# Tuning a helical minibinder against phosphoglycolate phosphatase

The binder covered a patch of a bacterial phosphoglycolate phosphatase made of helical surfaces, a short stretch of strand and the loops between them. Hydrophobic side chains lay there among polar groups and acidic residues, facing the two helices of the 81-residue minibinder.

Target sequence: MKRLVLFDIDGTLLNGGKLWRECFEAGFRGVFPSCPFPRVAFSGKTDRQICAEVLAKTGSSGHSIIEDVIDQMIAGYIGQLKAAVAAGRAASEVELLPGVHELLNALIGRTEVTIGLLTGNVRDGARLKLASVRIDHYFAPSFHIGAFGDDHSDRYRLPEIAVARARAELDLHFQGKEVVIIGDTVHDVNCGKSLGVRAIAVGTGRPEYRDEILRAGPDSFFETLVKTNEVLTAILE

Starting binder: SEEEKEKIRKELEEEYENIKLHIAYNTRQIFGLAEHLISTIENSGDEEKIERLKKKIKEKIQFIKGLKEELKEIKRKLEKL

In silico complex, binder last:
Amino acid sequence: MKRLVLFDIDGTLLNGGKLWRECFEAGFRGVFPSCPFPRVAFSGKTDRQICAEVLAKTGSSGHSIIEDVIDQMIAGYIGQLKAAVAAGRAASEVELLPGVHELLNALIGRTEVTIGLLTGNVRDGARLKLASVRIDHYFAPSFHIGAFGDDHSDRYRLPEIAVARARAELDLHFQGKEVVIIGDTVHDVNCGKSLGVRAIAVGTGRPEYRDEILRAGPDSFFETLVKTNEVLTAILE
Amino acid sequence: SEEEKEKIRKELEEEYENIKLHIAYNTRQIFGLAEHLISTIENSGDEEKIERLKKKIKEKIQFIKGLKEELKEIKRKLEKL
């Protein structure tokens, strides 16, 4: 039967090491040159949520201009990502995770499968990150299937947006277990539960989150995506 | 060396087959968009939706044309091995 297969990016398809945080901090300093970057956890958050938390911790959360400041911080971040890619840092610091090419190829070769992204990254950031490991073409040209951090700041609202977008863009109606979310955090397991989606968790993110992820009750768990046929079975059956 | 040439040949052949998968995948999506466009014209005539669907079809056609140019480039490289 038909499937909408939605991938998280960071910790699922690729690992940027310290590069993404460094780019985020550099973009912040471009907006606030004299302000130290506060300690903020990035995992499981949208780019806009991270920006809002940074502003709250720096005392810069004025309601009348906060959206403009967040837009500037994100634009700075995207500028830093572009610069890092142009300088060749992505080639040495970003890793495509094992089994991803094989899985994506197997999926696009099936007529019943539509792939997309479910990510807290803004669309431009998602495109740059995927391009850095040469998998952006699986989701090109416009990255129009899935949901992104610029669609909503609350990650838990992204699955319904992705389903609605598939209907609006392709006239394809996905529901329940026809929707498959693949990710490396507890939020990837939980975000689609209200829609009854299939959750496939991977162990390629932070190892200290493994017990939390398993406790959340994914439909399947894989240490990595290298066992292509087993992952396909979990997606399709 | 001959071993290096054979490795390059296999890598190019794999890339060629991969690009063909992408062309097929995107062609299926164009077909779906076109059916959706025709249905929209015939049932609602929603001009905003019609223009959006036309734009997406054009974008995918241009993307496929780019992929076809990549296939030609790979073929040239294989002929020079």

Every structure and binding outcome here was computed, and none was measured. Each round altered the best design so far, called the parent, and was judged against it.

## Round 1: Arg28Tyr/Glu59Tyr

Binder Arg28, on the first helix, hydrogen-bonded to the backbone of target Ile108 and Arg110 and rested against Thr111. Binder Glu59, on the second, only grazed target Pro141 and Ser142. Predicted binding was much weaker with the two tyrosines, and no reliable pose emerged. Arginine can donate hydrogen bonds to several backbone carbonyls at once, which tyrosine cannot, so an anchor may have been lost.

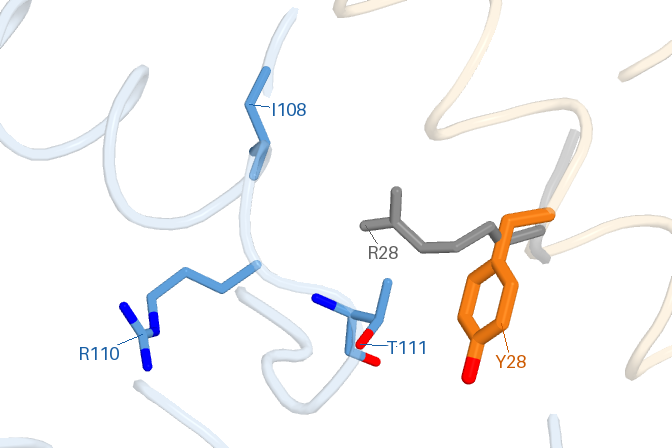
Arg28Tyr overlaid on the parent's pose near target Ile108, Arg110 and Thr111, with the old side chain gray, the new one orange and target residues blue. Here and below, any dashes link polar atoms that lie close in one sampled model; the description keeps to bonds found in a majority of the models.

## Round 2: Asn18Leu/Phe63His

Binder Asn18 hydrogen-bonded to target Asn105, while binder Phe63 lay against target Ala140 and Pro141. The modelled interface deteriorated. Leu18 touched Asn105 without the hydrogen bond, His63 kept only Pro141, and the salt bridge from binder Lys56 to target Glu169 disappeared. Histidine, smaller and more polar than phenylalanine, may have covered this nonpolar spot less well.

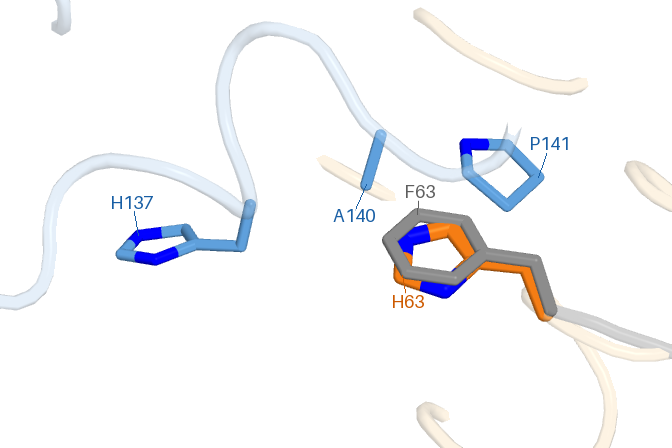
Phe63His beside target His137, Ala140 and Pro141.

## Round 3: Arg28Tyr/Phe63Tyr

Binder Arg28 again gave up its hold on the target backbone, this time while binder Phe63, over target Ala140 and Pro141, gained a hydroxyl. The pair was expected to reduce affinity sharply, and the binder could not be placed with confidence. Sharing Arg28Tyr with round 1 cast suspicion on that change without isolating it.

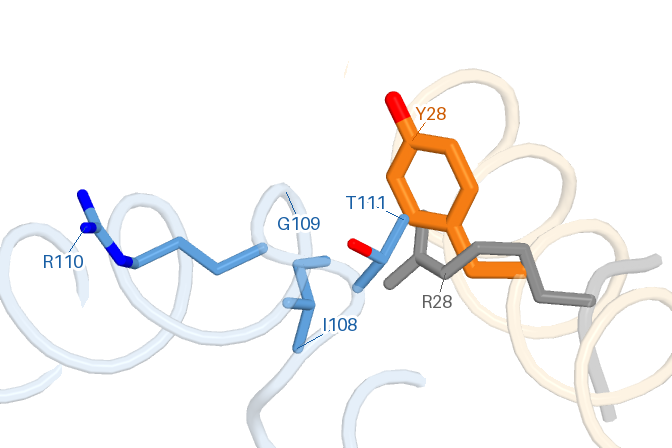
Arg28Tyr near target Ile108, Gly109, Arg110 and Thr111.

## Round 4: Leu21Tyr/Arg52Asn

Binder Leu21 nestled against target Asn105 and Ile108, whereas binder Arg52 had no lasting contact. These changes were predicted to be very harmful, leaving the binding mode uncertain. A tyrosine ring may have fitted poorly against the target helix where leucine sat, although an indirect effect of losing Arg52 remained possible.

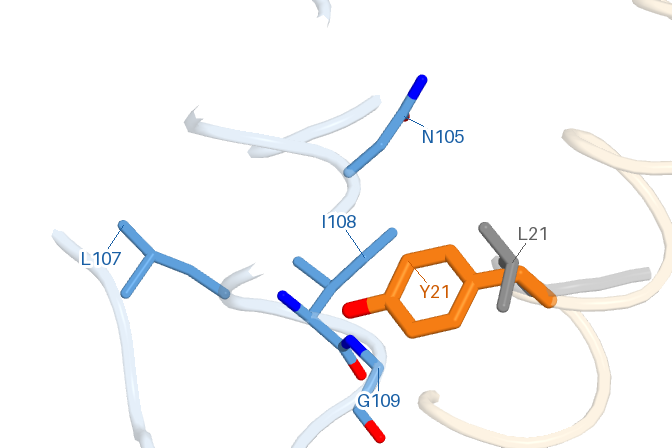
Leu21Tyr overlaid on the parent's pose, with target Asn105, Leu107, Ile108 and Gly109.

## Round 5: Arg52Leu/Glu59Tyr

Binder Arg52 made no persistent contact, and binder Glu59 merely brushed target Pro141 and Ser142. Predicted binding became far weaker, with no dependable pose. The parent's contacts did not explain so large a loss. Glu59Tyr had also featured in round 1, a reason not to blame that result on Arg28Tyr alone.

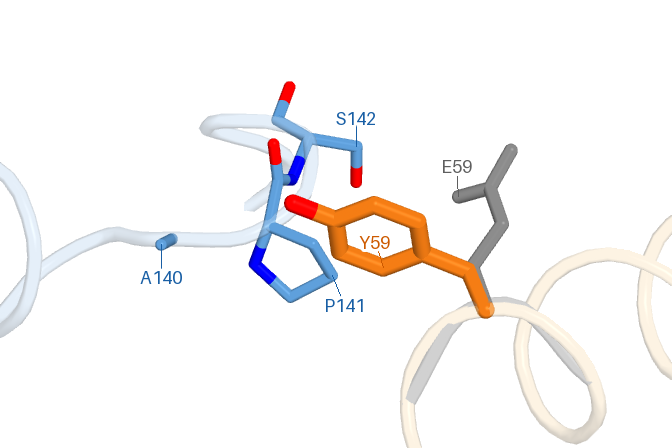
Glu59Tyr overlaid on the parent's pose, beside target Ala140, Pro141 and Ser142.

## Round 6: Arg28Phe/Phe63His

The residues replaced were binder Arg28, bonded to the backbone of target Ile108 and Arg110, and binder Phe63, on target Ala140 and Pro141. The modelled interface deteriorated severely, and no trustworthy arrangement was found. His63 had allowed a pose in round 2, so the likelier cause was Phe28, whose side chain has no hydrogen-bond donor.

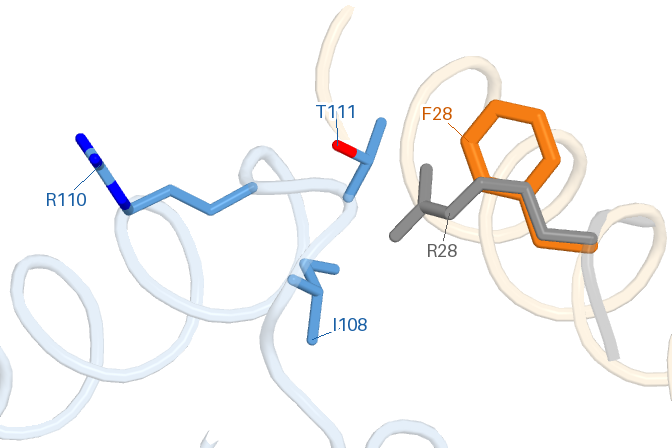
Arg28Phe overlaid on the parent's pose, near target Ile108, Arg110 and Thr111.

## Round 7: Ser39Lys/Lys60Tyr

Binder Ser39 had no regular partner on the target, and binder Lys60 leaned on target Pro141. The changes were expected to enhance affinity greatly, and this design became the parent. Lys39 formed a salt bridge with target Asp171. Tyr60 kept Pro141 and added packing and a hydrogen bond with target His144, which binder Lys56 now touched too. Both changes plausibly helped: lysine could reach an acid beyond serine's range, and tyrosine offered a flat ring with a polar tip.

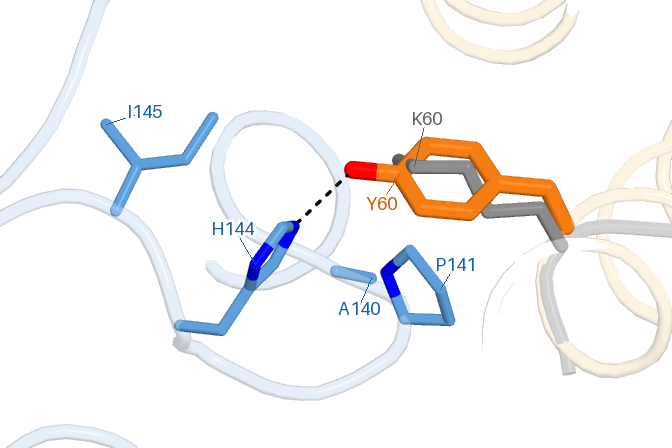
Lys60Tyr among target Ala140, Pro141, His144 and Ile145.

## Round 8: Gly32Pro/Glu59Ile

Binder Gly32 skimmed target Leu170, and in the new parent binder Glu59 rested on target Pro141. Predicted binding was much weaker. Pro32 reached target Leu172 and Ile59 stayed on Pro141, so the contacts offered little explanation. Proline lacks the backbone amide hydrogen that a helix needs and may have distorted the first helix.

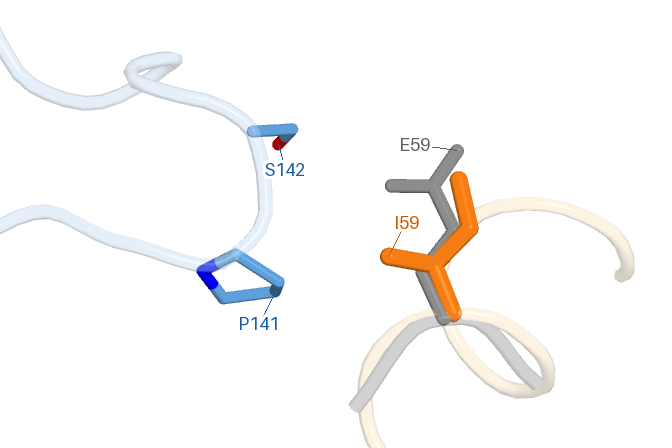
Glu59Ile next to target Pro141 and Ser142.

## Round 9: Arg28Tyr/Gly32Gln

Binder Arg28 still bonded to the backbone of target Ile108 and Arg110, and binder Gly32, a turn away, hardly met target Leu170. A large drop in affinity was predicted. Tyr28 retained only the contact with target Thr111, Gln32 just brushed Leu170 and Leu172, and binder Tyr25 lost its packing on target Ile115. This supported the idea that arginine's hydrogen bonds mattered more than its bulk.

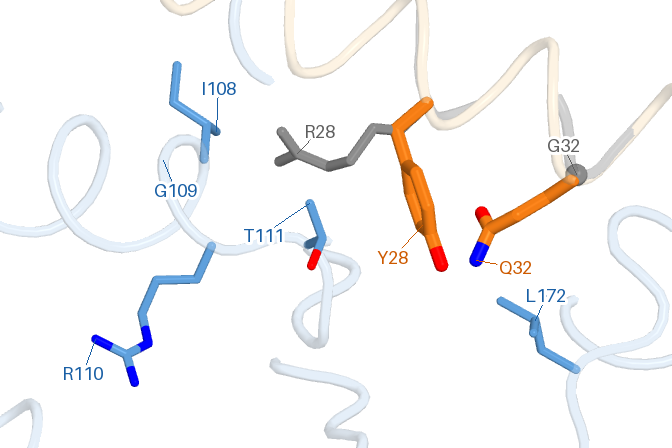
Arg28Tyr and Gly32Gln with target Ile108, Gly109, Arg110, Thr111 and Leu172.

## Round 10: Gly32His/His36Ala

Binder Gly32 scarcely reached target Leu170. Binder His36 lay on target Leu170 and Asp171 and hydrogen-bonded to the backbone of Ala168. The modelled interface improved, and the design took over as parent, with Lys39 and Tyr60 carried along.

His32 settled on target Leu170 and Leu172, and Ala36 on Glu169 and Leu170. Binder Lys49 now touched Ala168 and bonded to its backbone. Moving the ring one turn along the helix probably covered the leucines better, apparently outweighing a new, unfavorable approach of binder Glu35 to target Asp171.

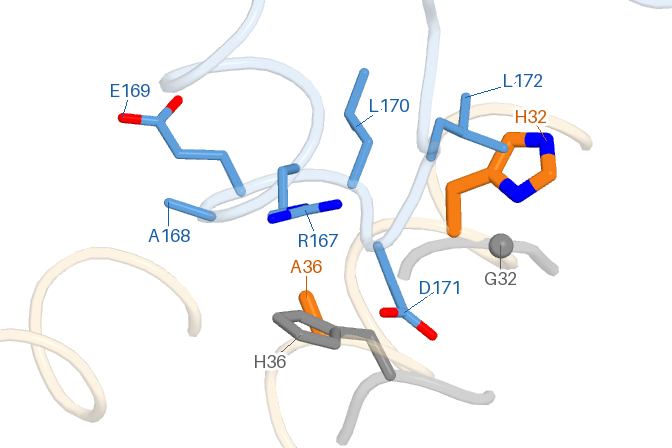
His36Ala and Gly32His along target Arg167, Ala168, Glu169, Leu170, Asp171 and Leu172.

## Round 11: Asn26Ala/Leu53Lys

Binder Asn26 lightly touched target Ala140 and Pro141, and binder Leu53 pressed on target Glu169. The pair was predicted to be harmless but brought no clear gain, so the parent stayed. Ala26 had no consistent contact. Lys53 bonded to the backbone of target Ala168 while binder Lys49 lost that bond, perhaps an even trade. Binder Ala36 also left Glu169, and binder Glu35 moved away from target Asp171.

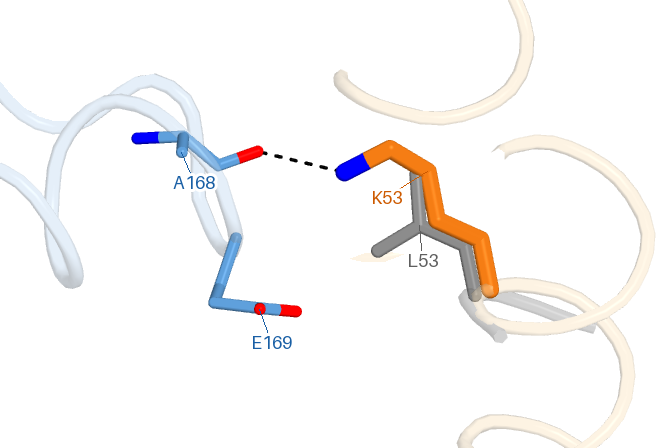
Leu53Lys beside target Ala168 and Glu169.

## Round 12: Leu21Tyr/Lys56Gln

Binder Leu21 fitted against target Asn105, Ile108 and Gly109. Binder Lys56 lay along target Ser142 and His144 and paired with Glu169. The modelled interface deteriorated badly. Tyr21 lost Asn105, Gln56 made neutral hydrogen bonds to His144 and Glu169, and binder Ala36 came off target Glu169 and Leu170. The ring's shape, the missing salt bridge or both could have been responsible.

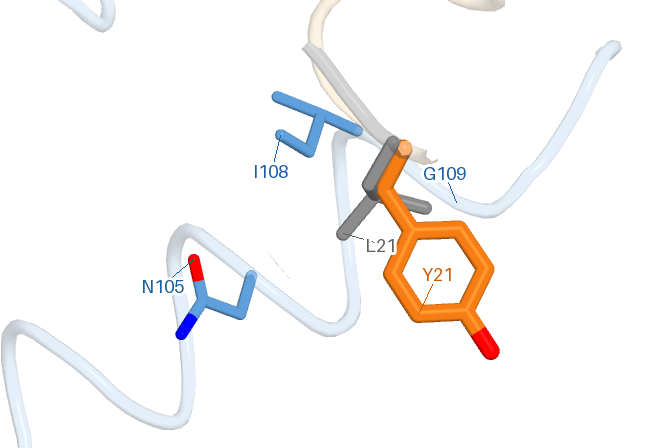
Leu21Tyr against target Asn105, Ile108 and Gly109.

## Round 13: Leu21Arg/His32Lys

Binder Leu21 covered target Asn105, Ile108 and Gly109, and binder His32 covered target Leu170 and Leu172. Introducing the two positive charges was expected to reduce affinity greatly. Arg21 lost Gly109, and Lys32 left the leucines to hydrogen-bond with target Thr114. Binder Tyr25 also lost its packing on target Ile115, and binder Arg28 its bond to target Arg110. Long, charged side chains seemed ill suited to these largely nonpolar contacts.

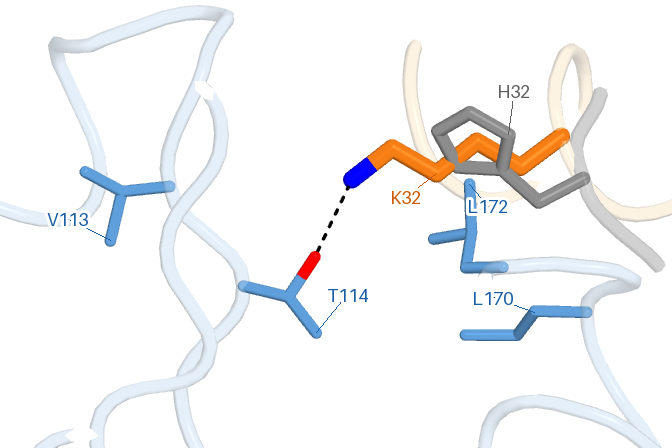
His32Lys near target Val113, Thr114, Leu170 and Leu172.

## Round 14: His32Gly/Tyr60Lys

Binder His32, on target Leu170 and Leu172, and binder Tyr60, on target Pro141 and His144, reverted to their starting identities. Predicted binding was far weaker. Gly32 made no stable contact, and Lys60 only grazed the target, without the hydrogen bond to His144. A new salt bridge from binder Lys49 to target Asp171 did not compensate. Lys39 and Ala36 were still present, which suggested that one or both rings had contributed to the earlier gains.

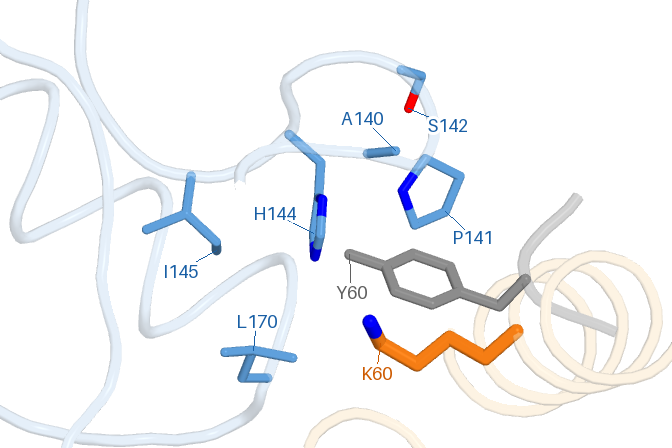
Tyr60Lys with target Ala140, Pro141, Ser142, His144, Ile145 and Leu170.

## Round 15: Leu21Ala/Tyr60Ala

Binder Leu21 contacted target Asn105, Ile108 and Gly109, while binder Tyr60 engaged target Pro141 and His144. Trimming both to alanine was predicted to be harmful. Ala21 kept only Ile108, Ala60 barely reached Pro141, and binder Tyr25 no longer packed on target Ile115. The loss was milder than in rounds with tyrosine or arginine at position 21, hinting that a gap there was easier to bear than a misfit, although the accompanying changes differed.

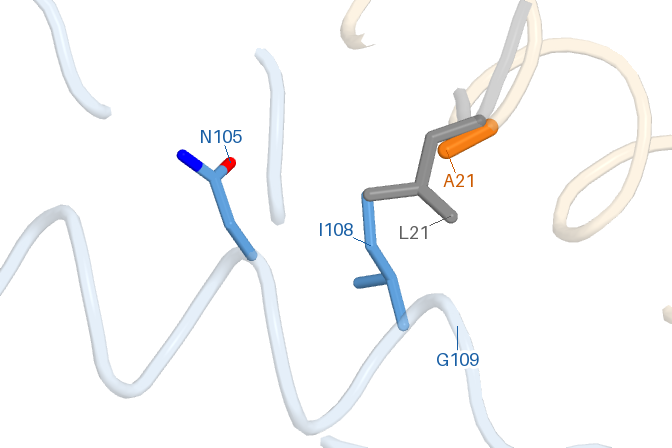
Leu21Ala facing target Asn105, Ile108 and Gly109.

## Round 16: His22Asn/Arg28Leu

Binder His22 sat among target Ile108, His137 and Tyr138, and binder Arg28 held the backbone of target Ile108 and Arg110. The modelled interface deteriorated steeply. Asn22 exchanged that packing for a hydrogen bond to the backbone of His137, and Leu28 touched only target Thr111. Binder Leu21 and His32 lost target Gly109 and Leu170, respectively. Removing a ring and the backbone bonds together probably loosened the first helix.

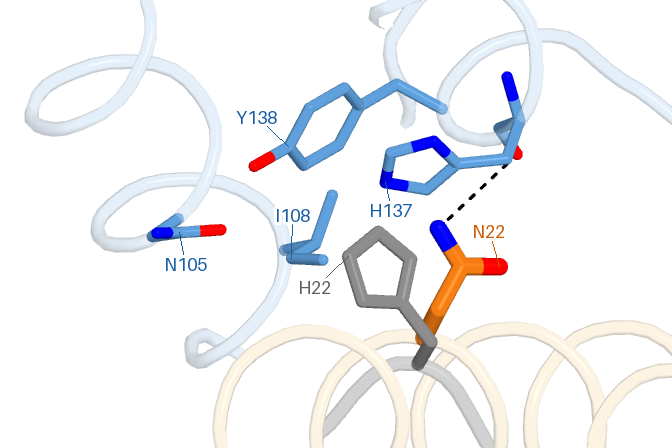
His22Asn among target Asn105, Ile108, His137 and Tyr138.

## Round 17: Leu33Phe/Ala36Lys

Binder Leu33 rested on target Leu170, and binder Ala36 on target Glu169 and Leu170. Predicted binding was much weaker. Yet Phe33 added target His144 and Glu169, and Lys36 touched target Ala168 and formed a salt bridge with Asp171. Meanwhile binder Lys49 lost its packing on Ala168, as did binder Leu53 on Glu169. The larger side chains may have pushed the second helix out of place.

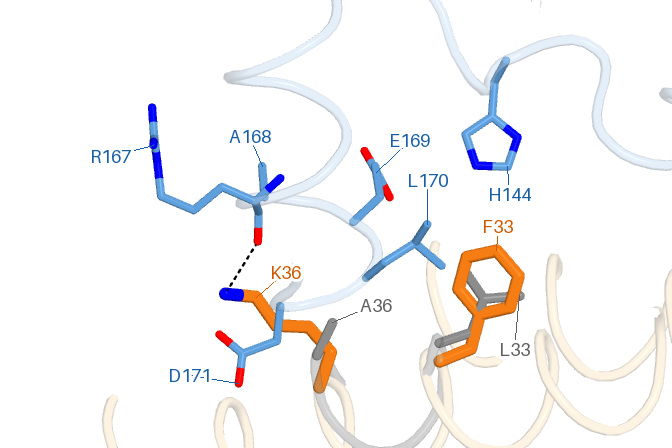
Ala36Lys and Leu33Phe near target His144, Arg167, Ala168, Glu169, Leu170 and Asp171.

## The resulting design

The best design came from round 10 and carried Gly32His/His36Ala/Ser39Lys/Lys60Tyr. Its interface was modelled with confidence, and its predicted binding was far stronger than that of the starting binder.

Final binder: SEEEKEKIRKELEEEYENIKLHIAYNTRQIFHLAEALIKTIENSGDEEKIERLKKKIKEYIQFIKGLKEELKEIKRKLEKL

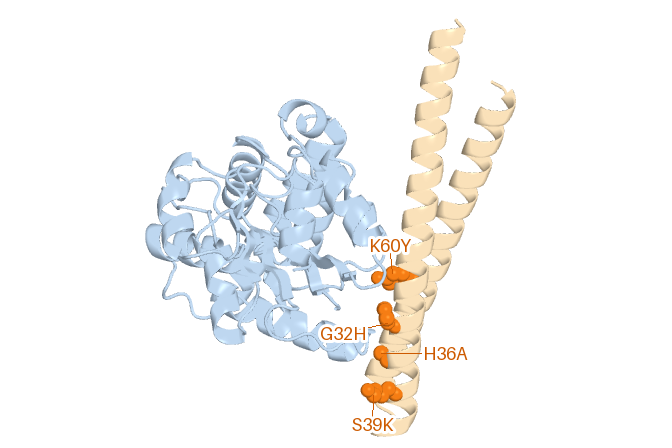
The whole final complex, with the target pale blue, the binder pale orange and side chains that differ from the start as orange spheres.

## What this target wants from a binder

Because changes always came in pairs, preferences at single positions remain inferences. On the binder's first helix, the predictions favored a medium-sized aliphatic residue, Leu21, against target Ile108 and Gly109, and Arg28 to bond with the neighboring target backbone. Between them, the rings of binder His22 and Tyr25 covered target Tyr138 and Ile115, although Tyr25 was never varied. Target Leu170 and its neighbors were best served by a ring at binder position 32, leucine at 33 and a small residue at 36.

The predictions also favored positive charges within reach of the target's acids, with binder Lys39 at Asp171 and Lys56 at Glu169. Around target Pro141 they favored aromatic residues on the second helix: Phe63 for nonpolar cover, and Tyr60, which also hydrogen-bonded to target His144.

They argued against aromatic or aliphatic replacements for binder Arg28, large or charged residues at 21, proline or lysine at 32, added bulk at 33 and 36 together, and hydrophobic replacements for Glu59. An extra salt bridge did not make up for disturbed packing in these models.